Our target is a retroviral-type aspartyl protease from a Chloroflexota bacterium, or possibly one domain of it.

Here is its sequence: METFTYPIEVADLNSLRSRGIEATVNTGVFFTIAPSALLRELAIERIGTRPLQLAEGRRLEMSIGHASVTIDGRSGITILAFGDDNEPLLLGEYTLIGLALTPDPVEHRFVSLEPLPLY

And here is our starting design, a 69-residue minibinder: MSLYEQLKAQFERFSERYPEALKGDEAYQRLLAKMEALPESTSDAEVLRTQPEMLDVMSEAFERAKAAQ

This is the structural model for those sequences.
Amino acid sequence: METFTYPIEVADLNSLRSRGIEATVNTGVFFTIAPSALLRELAIERIGTRPLQLAEGRRLEMSIGHASVTIDGRSGITILAFGDDNEPLLLGEYTLIGLALTPDPVEHRFVSLEPLPLY
Amino acid sequence: MSLYEQLKAQFERFSERYPEALKGDEAYQRLLAKMEALPESTSDAEVLRTQPEMLDVMSEAFERAKAAQ
């Protein structure tokens, strides 16, 4: 399983606060897990906890919240889990599918699953 | 694009990501039917409220689909 890092932007749902961060891309996991320090800086609300399956089969009860994620100019609303305060952001399958992106681990970039609308 | 449209697109893309495994996944198919039954007028607030529970079923289906490869 190959991983790579990639710059993304995370914002609150109203885009009042945003921050760029290097994400660790790993399609072997479903959930995106963000450092709690980042989510606190963005004032992301904890909306509940869920049992999440992490890498290597570990399961944890983790707080979750909604955020906007932007990758290569493409934005979407997703659910992020609150991870440890200063750990790397782990970008998972759910968020990437929501943005219609698939990673290219050889070229360390993303390929779009569909063309953007011309609206 | 409304959050309803984003949610609908999310399900369509997820279904296409693992088409054989997910067609046979009964829990996922029941969830997909519930999503498809949501009115197009479903508010952003209602979409946000229901996503966490839907995520549980999707994550389990994701793990089963991976195991089947």

The site on the target combines aromatic residues, F30, F31 and Y94, with isoleucines such as I77, I79 and I97, and polar residues such as R50, H66 and E93. The binder meets it with its first and third helices. Nothing here comes from the bench: structures and effects on binding are all computed. Each candidate makes one substitution in the working design, our best so far.

## Candidate 1: L55I

We begin in the binder's third helix, where L55 rests against target F30, F31, I79 and Y94. Given L55I, predicted binding drops. Isoleucine reaches the same residues, so the contacts don't explain the loss. We keep leucine.

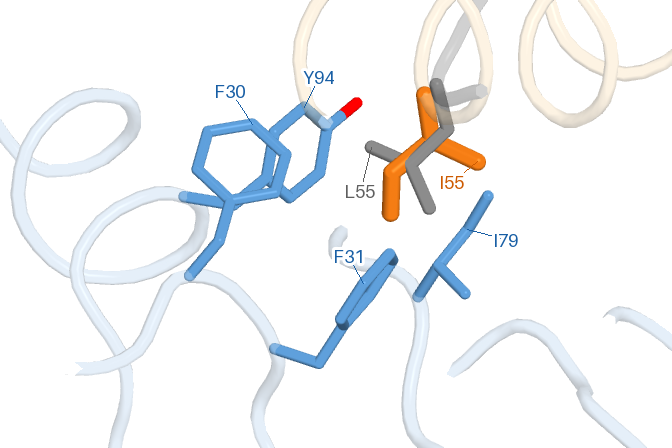
L55I, with the old side chain gray, the new one orange, and target F30, F31, I79 and Y94 blue. Each close-up shows one of several predicted models, with close polar atoms joined by dashes; the description keeps to bonds found in a majority of the models.

## Candidate 2: K66R

Farther along that helix, K66 grazes target G28. The K66R variant is predicted to bind much like the working design. Arginine also brushes target A55, probably too lightly to matter, and lysine stays.

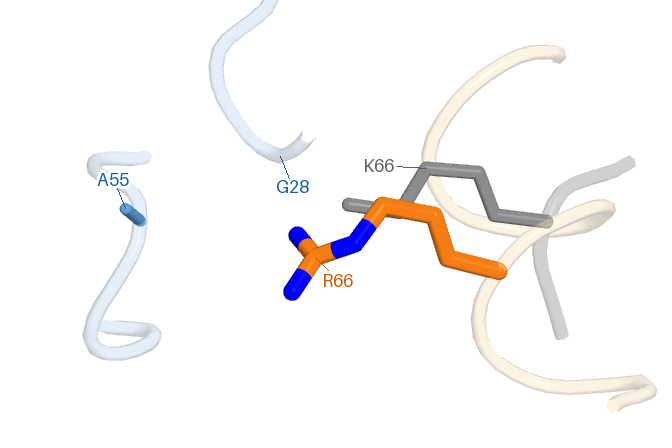
K66R beside target G28 and A55.

## Candidate 3: E60D

Binder E60, also in the third helix, forms a salt bridge with target R59. Introducing E60D leaves the computed affinity about where it was. The shorter acid still makes the bridge, so either length seems to serve. We keep glutamate.

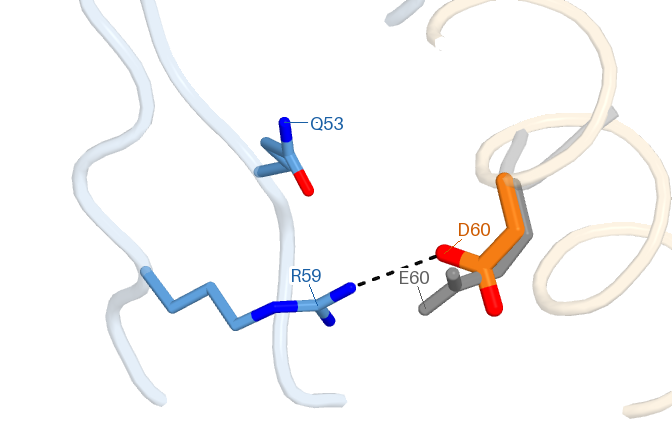
E60D with target Q53 and R59.

## Candidate 4: P52I

P52, within the binder's third helix, touches target I64 and I79. So, P52I versus the working design: the variant is predicted to bind tighter. Isoleucine keeps both partners and adds target I47 and H66. It plausibly fills this largely hydrophobic patch better, and it restores the backbone NH that proline lacks. We carry P52I forward.

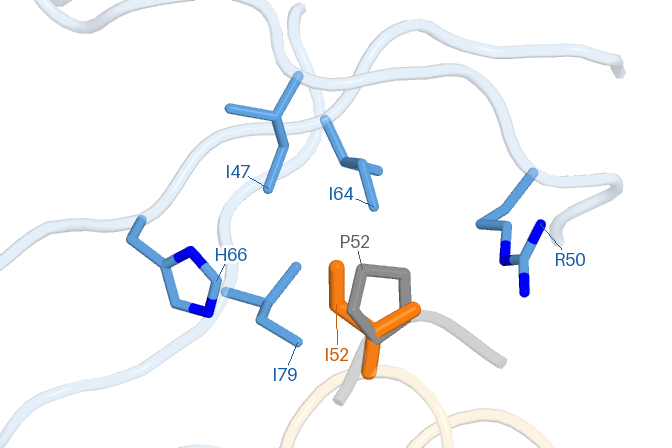
P52I among target I47, R50, I64, H66 and I79.

## Candidate 5: L55I with I52 present

We return to binder L55, still against target F30, F31, I79 and Y94. For L55I, the model now expects binding to hold, although isoleucine loses touch with F30. The cost of a substitution apparently depends on its neighbours. With nothing gained, leucine stays.

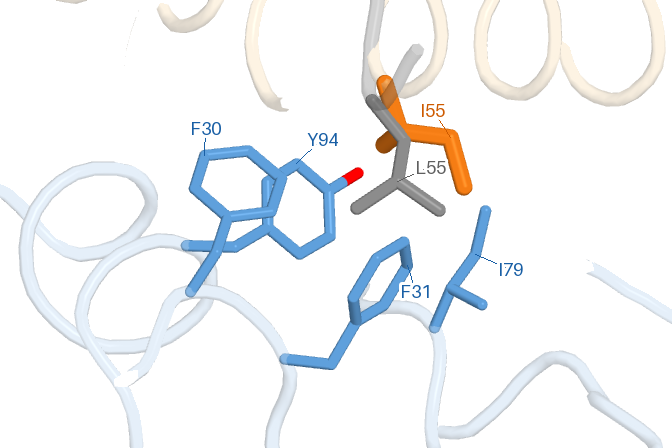
L55I with target F30, F31, I79 and Y94.

## Candidate 6: M54L

Next door, binder M54 leans on target Y94. M54L is expected to leave the binder about equally potent at binding. Leucine preserves that contact, suggesting that a similarly sized hydrophobic residue can do the job. We retain methionine.

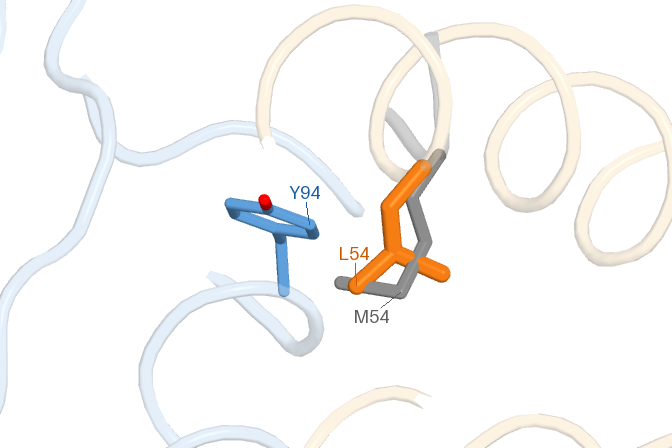
M54L beside target Y94.

## Candidate 7: S59Q

The small S59, in the binder's third helix, lies against target F30 and F31. With S59Q, modelled binding drops. Glutamine adds target Q53, but elsewhere binder R13 loses its salt bridge to target E114, and binder Q51 its hydrogen bond to target I77. A long polar side chain may sit awkwardly by these rings and shift the binder. Serine stays.

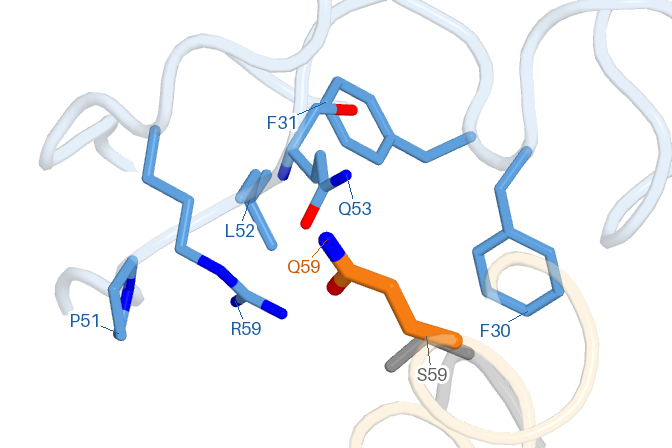
S59Q with target F30, F31, P51, L52, Q53 and R59.

## Candidate 8: M54W

Back to binder M54 and its partner, target Y94. The M54W variant is predicted to be a far weaker binder than the working design. Tryptophan only skims Y94, while binder L48 and Q51 lose hydrogen bonds to target H66 and I77, respectively. Since leucine is tolerated, bulk is the likely problem. We keep methionine.

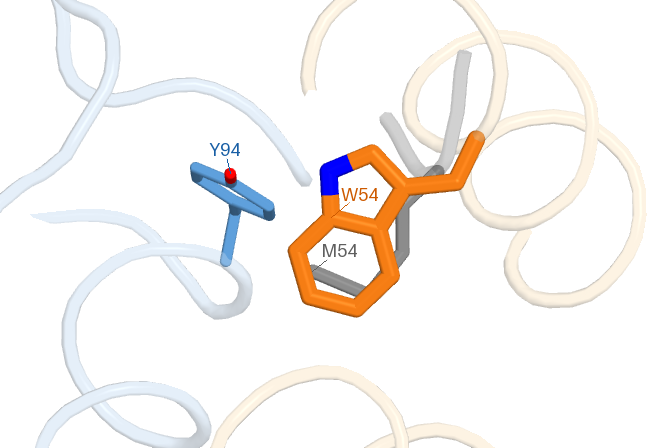
M54W beside target Y94.

## Candidate 9: Q51W

Binder Q51, in the third helix, touches target I77, I79 and Y94. It hydrogen-bonds to target H66, to the backbone of I77 and, through its own backbone, to Y94. Introducing Q51W sharply decreases predicted affinity. Tryptophan makes broad contact and bonds to Y94, but gives up the bonds to H66 and I77. Its ring probably crowds a spot suited to a slim amide, so glutamine stays.

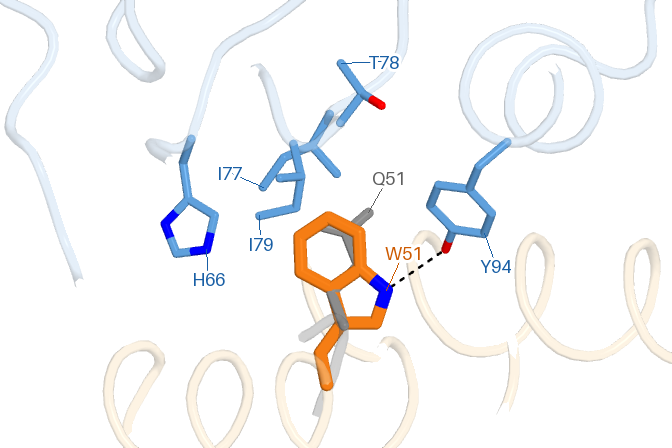
Q51W among target H66, I77, T78, I79 and Y94.

## Candidate 10: F14L

Over in the binder's first helix, F14 contacts target F30, Y94 and I97. So, F14L versus the working design: the variant binds more weakly in the model. Leucine keeps F30 and I97 but loses Y94, which a flat ring may reach more easily. We set it aside.

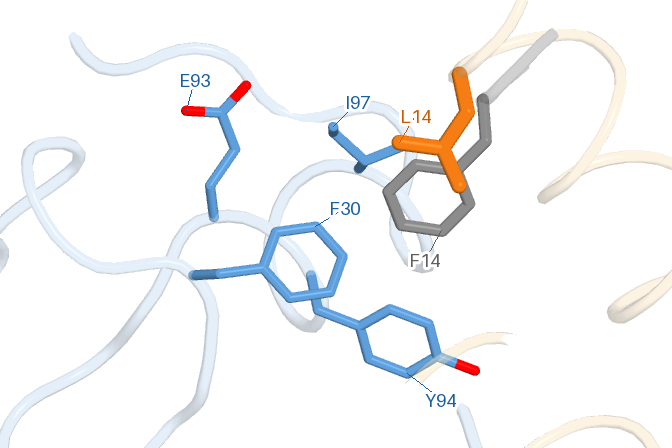
F14L with target F30, E93, Y94 and I97.

## Candidate 11: L55D

Recall that binder L55 sits among target F30, F31, I79 and Y94. For L55D, the model expects binding to fall steeply. Aspartate gains a salt bridge with target R50 and loses F30. That bridge probably cannot repay the cost of stripping water from a charge in such hydrophobic surroundings. Leucine stays.

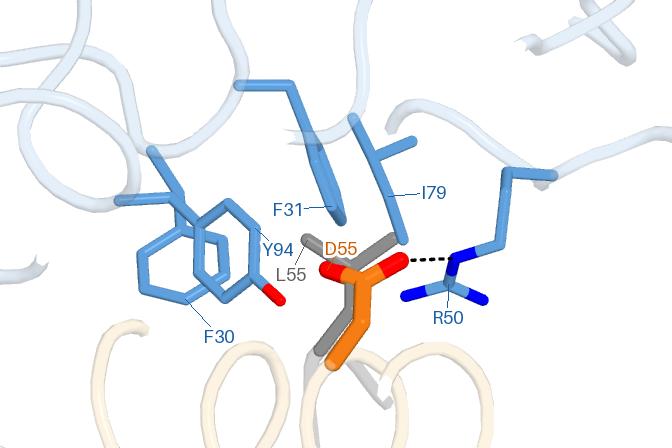
L55D among target F30, F31, R50, I79 and Y94.

## Candidate 12: S43P

S43 lies in a binder loop, with no lasting target contact. S43P is predicted to leave binding about as strong as before. Proline makes no lasting contact either, which probably explains the indifference. We keep serine.

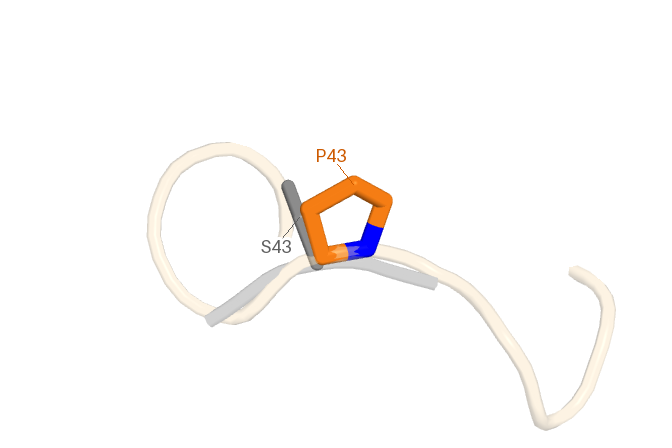
S43P, with no target residue near enough to be drawn.

## Candidate 13: S59M

We revisit binder S59, against target F30 and F31. Given S59M, computed binding stays roughly level, and methionine touches both rings. This suggests that glutamine's trouble lies more in its polar amide than in its length. Serine remains.

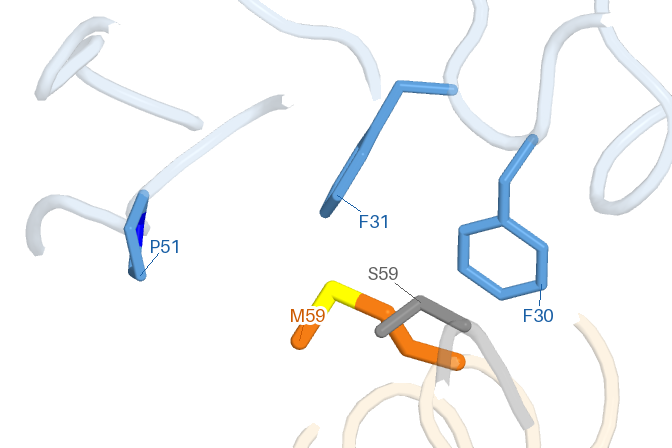
S59M with target F30, F31 and P51.

## Candidate 14: K66H

Binder K66, as we saw, just brushes target G28. The K66H variant is essentially no different from the working design in predicted binding. Histidine finds no stable partner, again suggesting a peripheral position. Lysine stays.

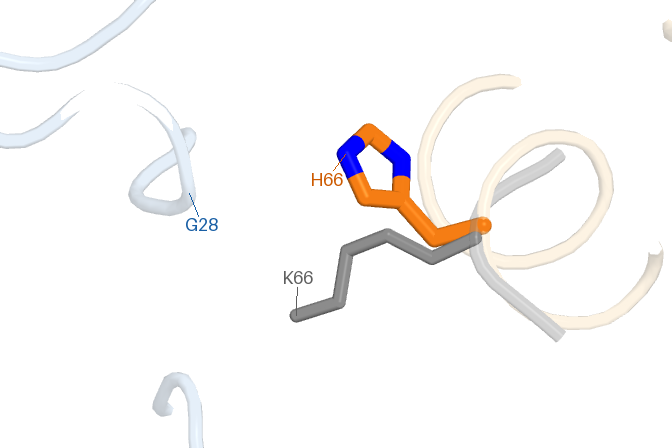
K66H near target G28.

## Candidate 15: L48H

In the binder's third helix, L48 touches target L13 and H66, and its backbone hydrogen-bonds to that H66. Introducing L48H leaves modelled affinity about unchanged. Histidine loses the bond but still covers both residues, which may be enough. We retain leucine.

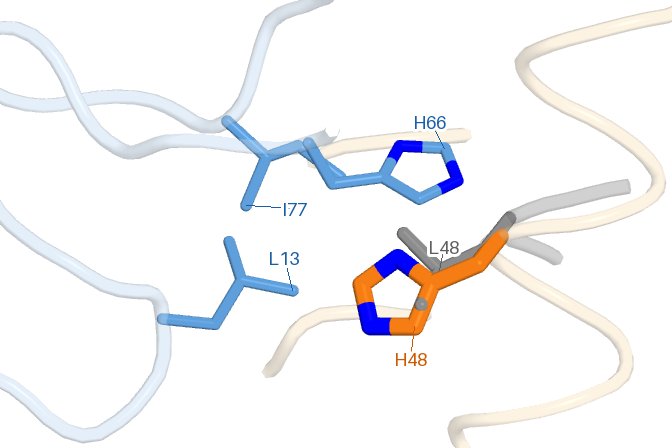
L48H with target L13, H66 and I77.

## Candidate 16: Q6I

Q6, in the binder's first helix, hydrogen-bonds to the backbone of target I77. So, Q6I versus the working design: the variant is predicted to bind far more weakly. Isoleucine touches I77, but its side chain cannot form that bond, and binder L3 loses its own contact with I77. The target backbone here seems to need a polar partner. Glutamine stays.

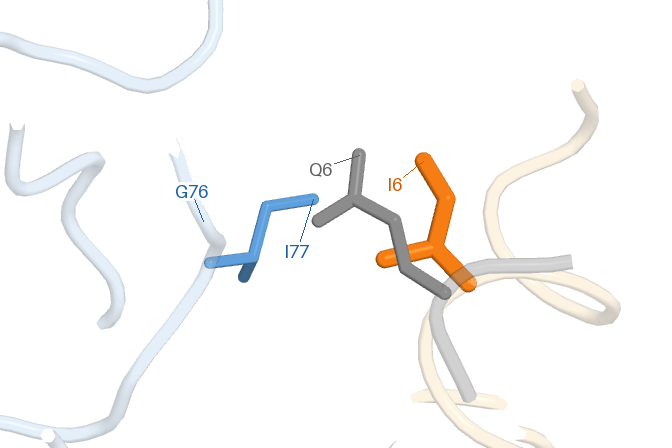
Q6I beside target G76 and I77.

## Candidate 17: Q51Y

Now back to binder Q51, with its hydrogen bonds to target H66, I77 and Y94. For Q51Y, the model expects binding to fall a long way. Tyrosine touches target H66 and bonds to Y94, but like tryptophan it forfeits the other bonds and binder I52's contact with target I79. Large rings appear to fit poorly here, so we keep glutamine.

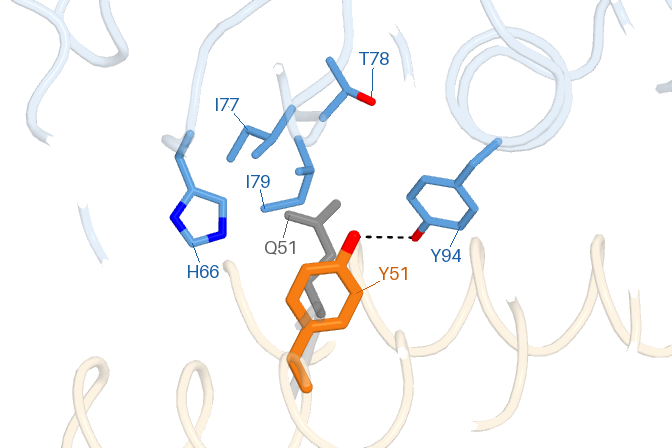
Q51Y among target H66, I77, T78, I79 and Y94.

## Candidate 18: E63N

Late in the binder's third helix, E63 touches and hydrogen-bonds to target Q53. E63N is expected to leave the binder about equally potent at binding. Asparagine only grazes target Q53 and R59, so the original bond probably contributes little. Glutamate remains.

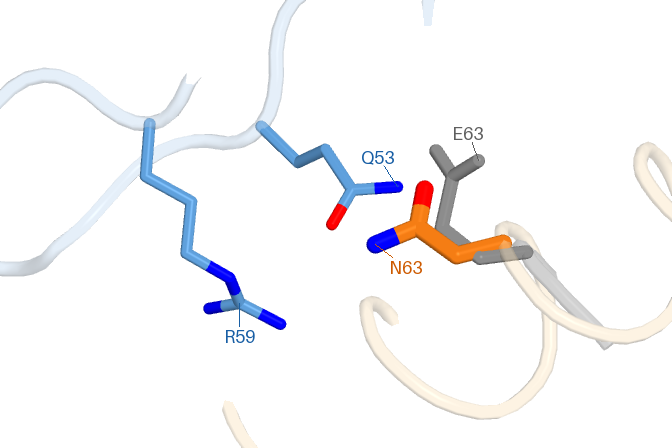
E63N near target Q53 and R59.

## Candidate 19: F14H

We return to binder F14, against target F30, Y94 and I97. Given F14H, predicted binding rises. Histidine lets go of F30, keeps Y94 and I97, and adds a hydrogen bond to the backbone of Y94. A ring that can also hydrogen-bond plausibly explains the gain, though contacts shift elsewhere too: binder Q51 trades its bonds to target H66 and I77 for another to Y94. We carry F14H forward.

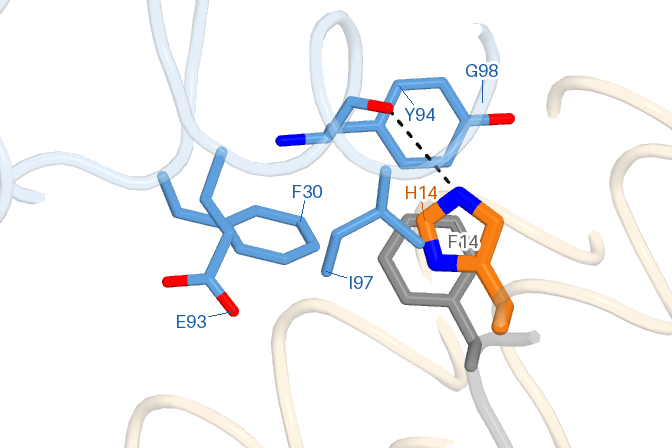
F14H with target F30, E93, Y94, I97 and G98.

## What this target wants

The best design overall combines P52I and F14H. It is predicted to bind better than the start, and its interface is modelled with confidence.

Here is its sequence: MSLYEQLKAQFERHSERYPEALKGDEAYQRLLAKMEALPESTSDAEVLRTQIEMLDVMSEAFERAKAAQ

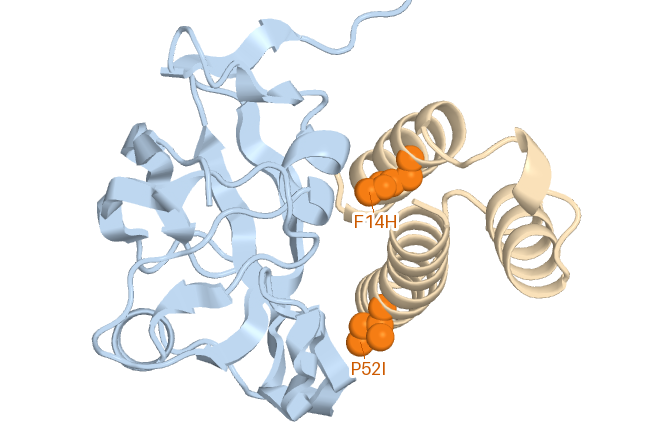
The final complex, with the target pale blue, the binder pale orange, and the side chains from P52I and F14H as orange spheres.

Along the binder's third helix, the predictions favor hydrophobic side chains of moderate size: isoleucine at 52 against target I47 and I79, leucine at 55 against target F31, I79 and Y94, and methionine or leucine at 54 beside Y94.

They also favor well-placed hydrogen bonds. In the binder's first helix, Q6 reaches the backbone of target I77, and H14 that of target Y94. At binder position 51, glutamine is preferred to large rings, perhaps as much for its size as for any one bond, since its partners can change. Binder positions 43, 48, 60, 63 and 66 tolerate the substitutions tried, without gain.

Finally, the predictions steer us away from giving the binder aspartate at 55, large aromatics at 51, tryptophan at 54 or isoleucine at 6, and less strongly from leucine at 14 or glutamine at 59, where serine or methionine serves better.